Scientist: The target is a PoNi C-terminal domain-containing protein from an unclassified Cellvibrio.

Target sequence: MRNEEYFNEAIKFTDEYISEEIEYINTTNPLKPLAAMKTSAGLCQITLDRLEFCYSRGDKIEKSKNYLIDLLKYREMQLHYADLLPKEEEKHRVEWERLGFSTYKETFTWLAFAVSAGASQEYLKKLFYLVDNTGLDILFDRIAVKLGDTDRPIGTKVLYAKPYQLLLDALEAKKEQQPMLMNKFMDAWYPACVKNGFYDTHNITNNFGYAGYWCFEAALVTLVFNLDDSGYRNHKYYPAALVHGD

Starting minibinder: MTRAEQINKAILELLFNGGDDHKILFPFKKLSLKEQIEFVEKNKDTIIKERGDDNSVNLLYRVIARKAKRLAAQ

A model of the two together, with the target as the first chain:
Amino acid sequence: MRNEEYFNEAIKFTDEYISEEIEYINTTNPLKPLAAMKTSAGLCQITLDRLEFCYSRGDKIEKSKNYLIDLLKYREMQLHYADLLPKEEEKHRVEWERLGFSTYKETFTWLAFAVSAGASQEYLKKLFYLVDNTGLDILFDRIAVKLGDTDRPIGTKVLYAKPYQLLLDALEAKKEQQPMLMNKFMDAWYPACVKNGFYDTHNITNNFGYAGYWCFEAALVTLVFNLDDSGYRNHKYYPAALVHGD
Amino acid sequence: MTRAEQINKAILELLFNGGDDHKILFPFKKLSLKEQIEFVEKNKDTIIKERGDDNSVNLLYRVIARKAKRLAAQ
């Protein structure tokens, strides 16, 4: 478990990193588009980490609204510089723009914070435009349609069945079955998303990247589809404060 | 294993598992200036090979340069 001092230090790191990388973009001449694209993607990723650090510190979502604005700007910057890539480098943008497993999870996390913060239809429409990836993943497409992207084609399957098939199953289940399936999803979530990657803080040699063990995907689906979370609200990975404000 | 060696190992594990640059930077910023320089000089060719370009190495050098400037101003 990490204390407030840890999260304060982590947040300070994110603010310094953001400041330094904005300065790099603004002062580098010539600025190579590939470097600027990757820097902008890094700004998106660290800003999302900042939202998670603030959540783990106990901050109310209202205090995070400016960083949601910034996150959208950094994604727009990423695409701007990707559009400027010379032809021989265009292949590099695909890895940063497609819904790979990490970016899939990050996109759901971004949406969870945005929806919890009461993001406008204009914000969400721009988010879905900038992320794109339409017709590829049934969960993402159904969430986007529910949030106002009504012309969006809906995919037929989840891109990453482990663990996300369980989340779809919970969403499609009868009300009586939803708590069991949501708890099952969150139990499978940790080994699939945290333990195998950069989020595992049990490893002493790798103890610098911890933002909290939060299944924001469960909160997102709960918020978007107005699910009754009374049967899974106490799950240890469930970020209840994002849904209920306390 | 020293604290610096543990941190170096963590950075390389994140790199080889496709970790984002900012994830690598979390442990890298825990290193002293000397340790940062030693890490980059020892590993830059490996990082370039893994990433397919020098963007991550250039980021680490920017971090080093900023730390050096900050320490010189003290």

Colleague: Every structure and binding effect here is computed rather than measured.

Scientist: Does D20P/D53T compromise binding relative to the starting design, our reference?

Colleague: Yes, it is predicted to. Binder Pro20 removes a negative charge near target Glu106 but only grazes target Gln45, where Asp20 rested. Binder Thr53 loses aspartate's salt bridge to target Lys38, which may outweigh any relief from repulsion.

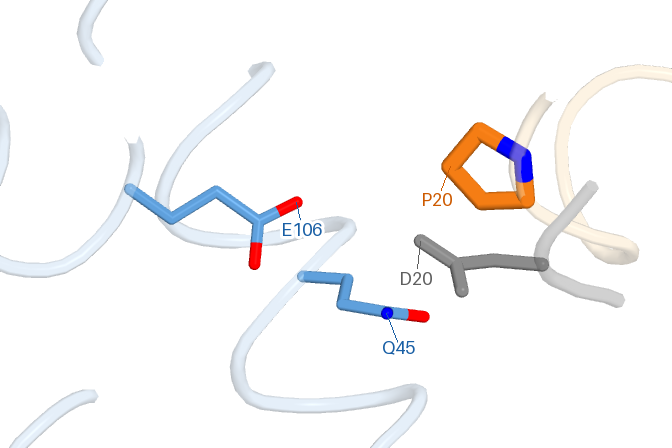
D20P beside target Gln45 and Glu106, with the old side chain gray, the new one orange and target residues blue. Only one of the repeated predictions is pictured each time, with dashes for its possible hydrogen bonds; the description keeps to bonds found in a majority of the models.

Scientist: Does the H22Q/F26Y mutant retain less affinity than the reference?

Colleague: Yes, predicted affinity falls. In the binder's second helix, His22 lies against target Tyr17, Gln45 and Ile46 and hydrogen-bonds to Asp49, while binder Phe26 meets target Phe13 and Phe208. The mutant cannot be placed reliably, so whether the lost ring or added hydroxyl hurts is unclear.

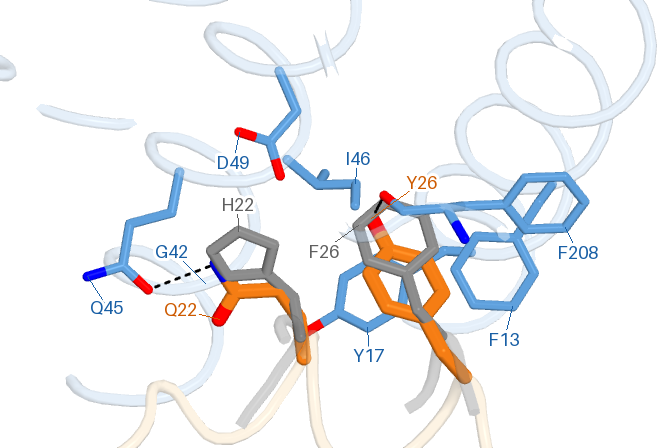
H22Q/F26Y with target Phe13, Tyr17, Gln45, Ile46, Asp49 and Phe208.

Scientist: Weaker or stronger: the binder with L14F/G19A?

Colleague: Neither, by prediction, so the reference stays. Binder Leu14 and Gly19 only brush target Phe198. The larger Phe14 reaches target Phe198, Ile204 and Asn207, while Ala19 has no lasting partner. Extra contact need not mean a better design.

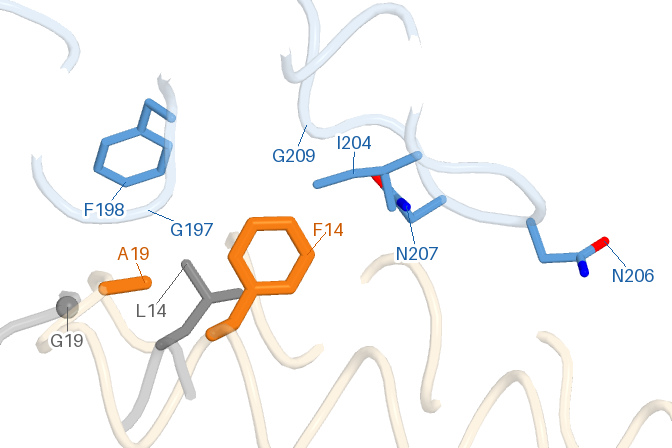
L14F/G19A near target Phe198, Ile204 and Asn207.

Scientist: Would you estimate that G19S/D20P improves, impairs or maintains binding?

Colleague: It greatly improves predicted binding and becomes the reference. Binder Ser19 loses glycine's faint contact with target Phe198. Binder Pro20 rests against target Gln45 without aspartate's charge near Glu106, and may stiffen its loop. Proline also appeared in the poorer D20P/D53T mutant, so the accompanying swap seems to matter.

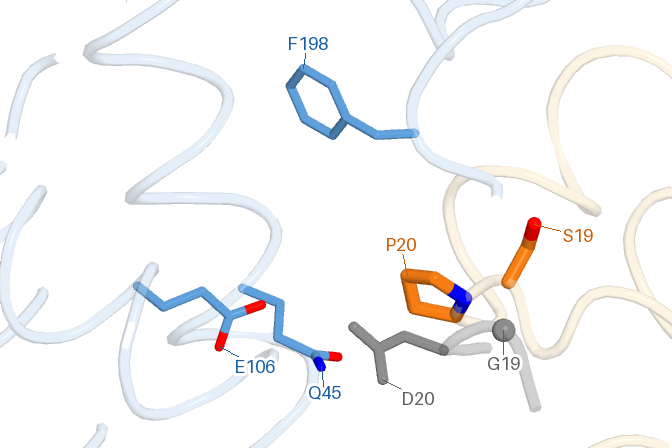
G19S/D20P with target Gln45, Glu106 and Phe198.

Scientist: Does F26E compromise binding?

Colleague: Yes, severely in the prediction. Binder Phe26 now nestles among target Phe13, Asn206, Asn207 and Phe208. The mutant has no dependable bound structure, but burying a carboxylate beside two aromatic rings would plausibly be costly.

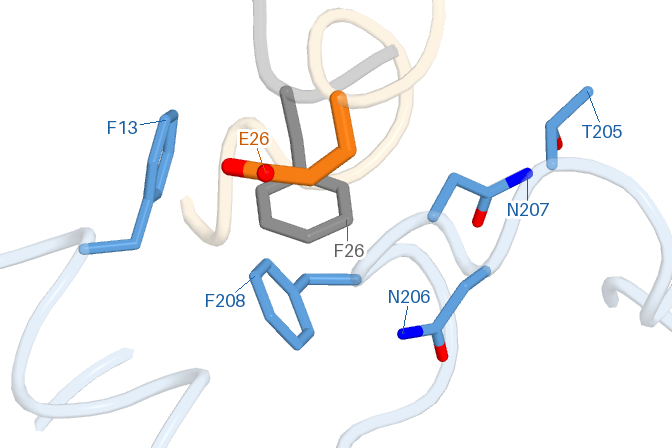
F26E laid onto the earlier design's pose, with target Phe13, Asn206, Asn207 and Phe208.

Scientist: Does L25V/F26I retain less affinity?

Colleague: No, it is predicted to hold more, and both swaps enter the reference. Binder Val25 keeps leucine's contacts with target Phe13 and Tyr17. Binder Ile26 keeps target Phe13, Asn207 and Phe208, giving up Asn206. These compact, branched hydrophobic residues may fit the aromatic patch better, though the contacts alone don't explain the gain.

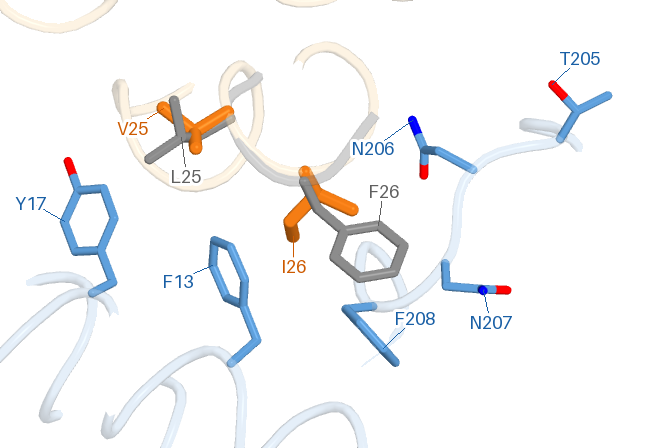
L25V/F26I against target Phe13, Tyr17, Asn207 and Phe208.

Scientist: Is the binder weaker or stronger with H22V?

Colleague: Much weaker, as modelled. Binder Val22 still touches target Tyr17 and Ile46 but loses histidine's contact with Gln45 and hydrogen bond to Asp49. Binder Lys23 gains a salt bridge to that aspartate, apparently a poor substitute for a ring that both fills space and hydrogen-bonds.

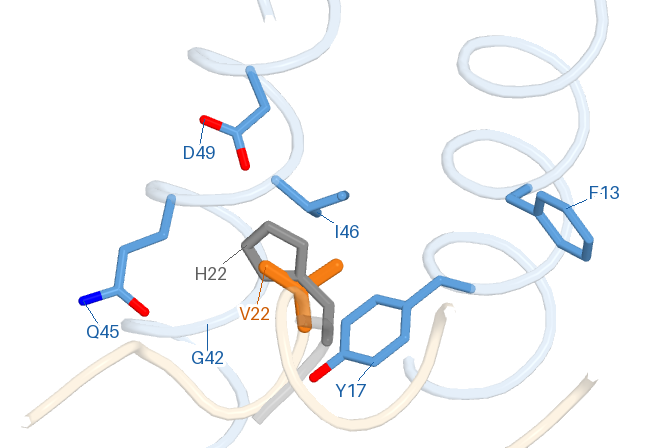
H22V among target Tyr17, Gln45, Ile46 and Asp49.

Scientist: Should E13V/V25R improve, impair or maintain binding?

Colleague: It is expected to impair it badly. Binder Val13 loses glutamate's light touch on target Tyr199. Binder Arg25 leaves target Phe13 and Tyr17 for Gln45, Asp49 and the Asn207–Gly209 loop, and the binder docks differently. Despite new hydrogen bonds and a salt bridge, a long, charged side chain seems ill suited to valine's place.

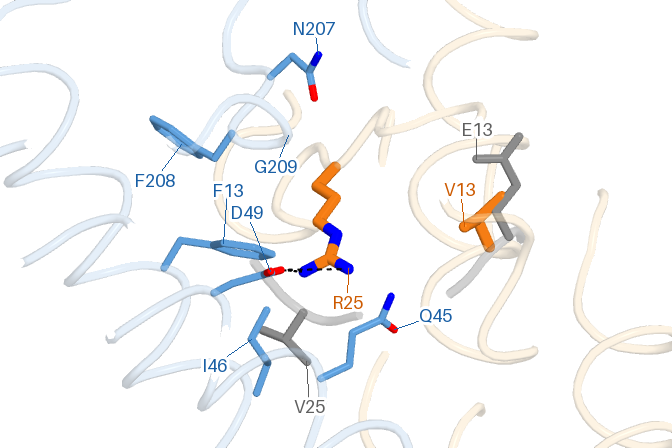
E13V/V25R with the old binder laid onto the new pose, near target Gln45, Asp49, Asn207 and Phe208.

Scientist: Does D21T/R66G compromise binding?

Colleague: Yes, predicted binding drops sharply, and the mutant's placement is uncertain. Binder Asp21 only skims target Tyr17, whereas Arg66, in the binder's fourth helix, lies along target Glu20, hydrogen-bonds to its backbone and pairs with Glu23. Glycine removes that side chain and may loosen the helix, making it the likelier cause.

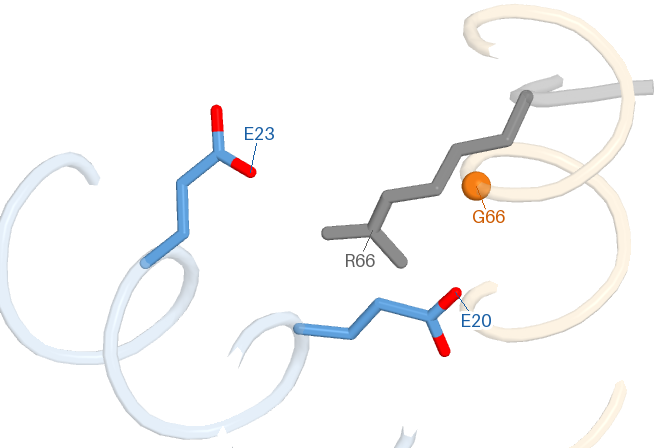
R66G opposite target Glu20 and Glu23.

Scientist: Does H22N/L59M retain less affinity than the reference?

Colleague: Yes, far less by prediction. Binder Asn22 keeps target Tyr17 and Ile46 but, like valine, loses Gln45 and the Asp49 hydrogen bond, suggesting polarity alone cannot replace histidine. Binder Met59 trades leucine's contact with target Tyr17 for a glancing one with Glu21, so both swaps may contribute.

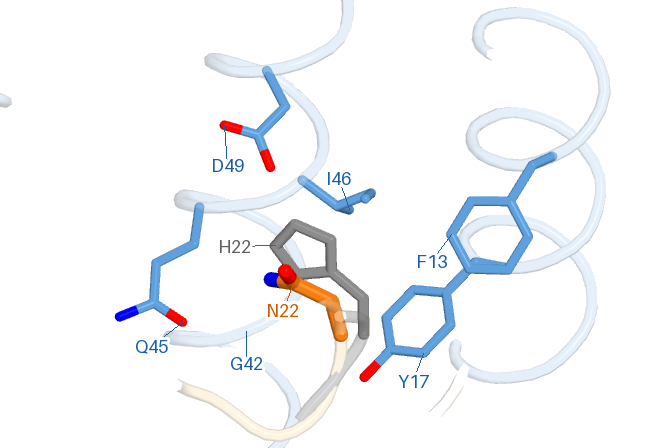
H22N with target Tyr17, Gln45, Ile46 and Asp49.

Scientist: Weaker or stronger with V25A/K29E?

Colleague: Far weaker, the prediction says. The smaller binder Ala25 keeps target Tyr17 but no longer reaches Phe13. Binder Glu29 touches that phenylalanine but forfeits lysine's salt bridges to target Glu16 and Glu20, and probably repels them. Binder Arg66 also loses its bridge to target Glu23.

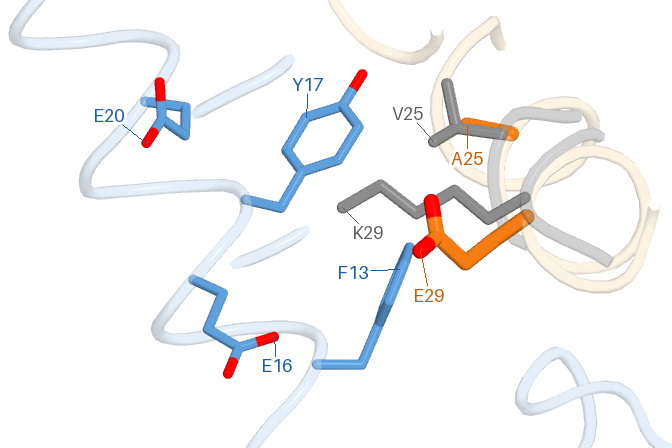
V25A/K29E facing target Phe13, Glu16, Tyr17 and Glu20.

Scientist: What is your estimate for P27L: improved, impaired or maintained?

Colleague: Predicted binding improves, and this becomes the reference. Binder Pro27 had no consistent partner, while Leu27 settles against target loop residues Ile204 and Asn207. Binder Ile7 and Lys30 also reach target Ile204, and the lysine hydrogen-bonds to target Thr205's backbone. Leucine plausibly adds hydrophobic burial while suiting the second helix better than proline.

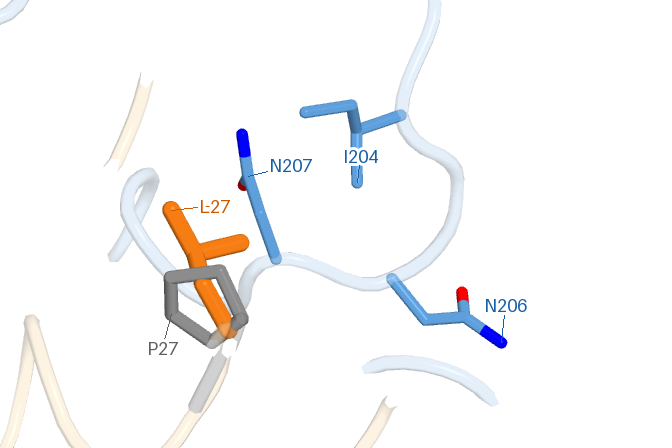
P27L beside target Ile204, Asn206 and Asn207.

Scientist: Does R62H/R66N compromise binding relative to that reference?

Colleague: Yes, the computed loss is large, with no trustworthy bound arrangement. Binder Arg62 forms a salt bridge with target Glu21 and leans on Tyr24, while binder Arg66 engages target Glu20 and Glu23. Shorter, largely neutral replacements probably cannot satisfy this acidic stretch.

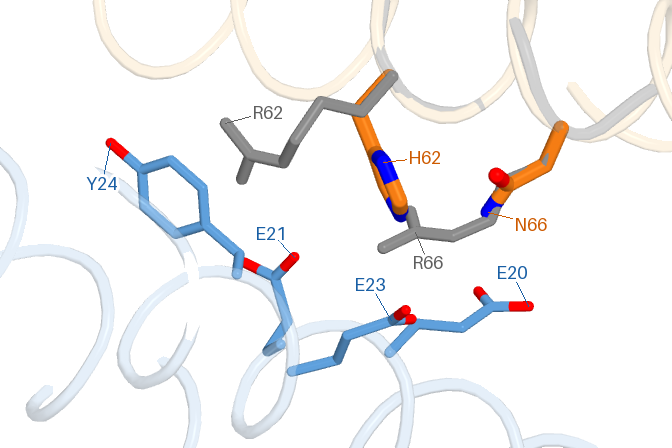
R62H/R66N laid onto the earlier design's pose, with target Glu20, Glu21, Glu23 and Tyr24.

Scientist: Does the L14T mutant retain less affinity?

Colleague: No, predicted affinity is about the same, and the reference keeps leucine. Neither side chain contacts the target consistently from this spot in the binder's first helix, which may explain the tolerance.

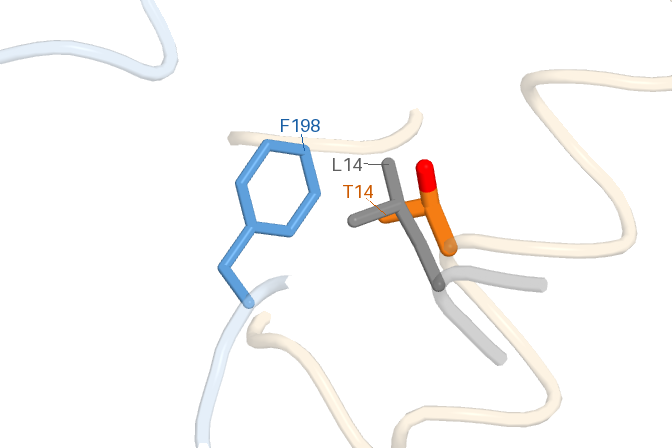
L14T with target Phe198.

Scientist: Weaker or stronger: the binder with K9Q/K30L?

Colleague: Neither, as modelled, and the swaps aren't kept. Binder position 9 has no regular partner either way. Binder Leu30 loses lysine's hydrogen bonds to the backbone of target Thr205 and Asn206 and only grazes Ile204, which binder Ile7 also releases. Those contacts appear dispensable.

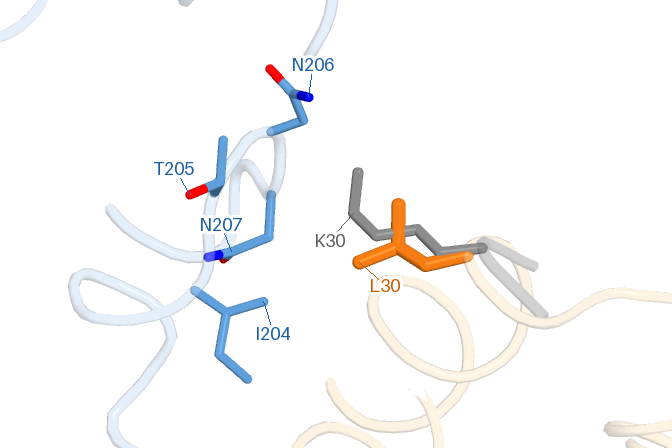
K30L near target Ile204, Thr205 and Asn206.

Scientist: Do you expect I26L/R62K to improve, impair or maintain binding?

Colleague: It heavily impairs predicted binding. Binder Leu26 keeps target Phe13 and Phe208 but exchanges Asn207 for Tyr17. Binder Lys62 preserves arginine's contacts with target Glu21 and Tyr24, adding a hydrogen bond to Thr39. However, the binder shifts, its Pro20 leaving target Gln45, its Val25 leaving Phe13 and its Ile7 leaving Ile204. Shape seems to matter even when chemistry is conserved, though neither swap is isolated.

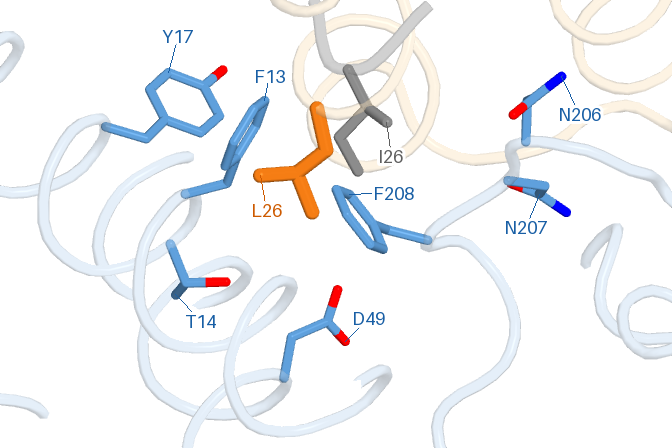
I26L among target Phe13, Tyr17, Asn207 and Phe208.

Scientist: Which design ranks best overall?

Colleague: The one carrying G19S/D20P/L25V/F26I/P27L, which has a confidently modelled interface and is predicted to bind far better than the start.

Its sequence: MTRAEQINKAILELLFNGSPDHKIVILFKKLSLKEQIEFVEKNKDTIIKERGDDNSVNLLYRVIARKAKRLAAQ

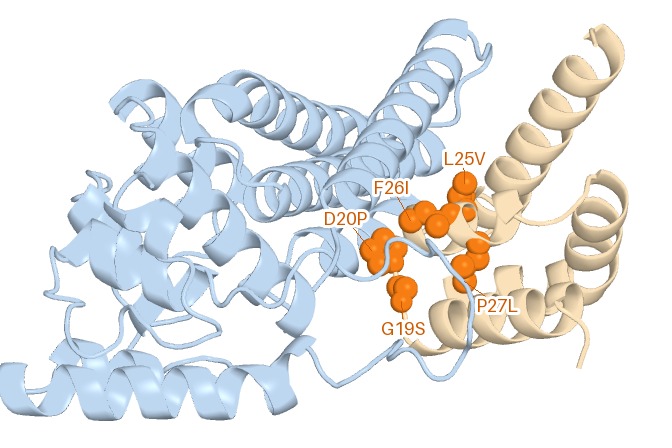
The whole final complex, with the target pale blue, the binder pale orange and side chains that differ from the start as orange spheres.

Scientist: What does this target want from a binder?

Colleague: The predictions favor an interface centered on the binder's second helix. Its His22 fits against target Tyr17, Gln45 and Ile46 while hydrogen-bonding to Asp49. Its compact, hydrophobic Val25 and Ile26 cover target Phe13, Tyr17 and Phe208, and its Leu27 reaches target Ile204 and Asn207. In the preceding binder loop, uncharged Ser19 and Pro20 are favored as a pair.

Around that core, they favor positive charge, with binder Lys29, Arg62 and Arg66 facing target Glu20, Glu21 and Glu23. Binder positions 9, 14 and 30 look more forgiving. The predictions argue against replacing the binder's His22, putting charge at 25 or 26, reversing it at 29, or shortening those two arginines, although several of these warnings rest on paired swaps.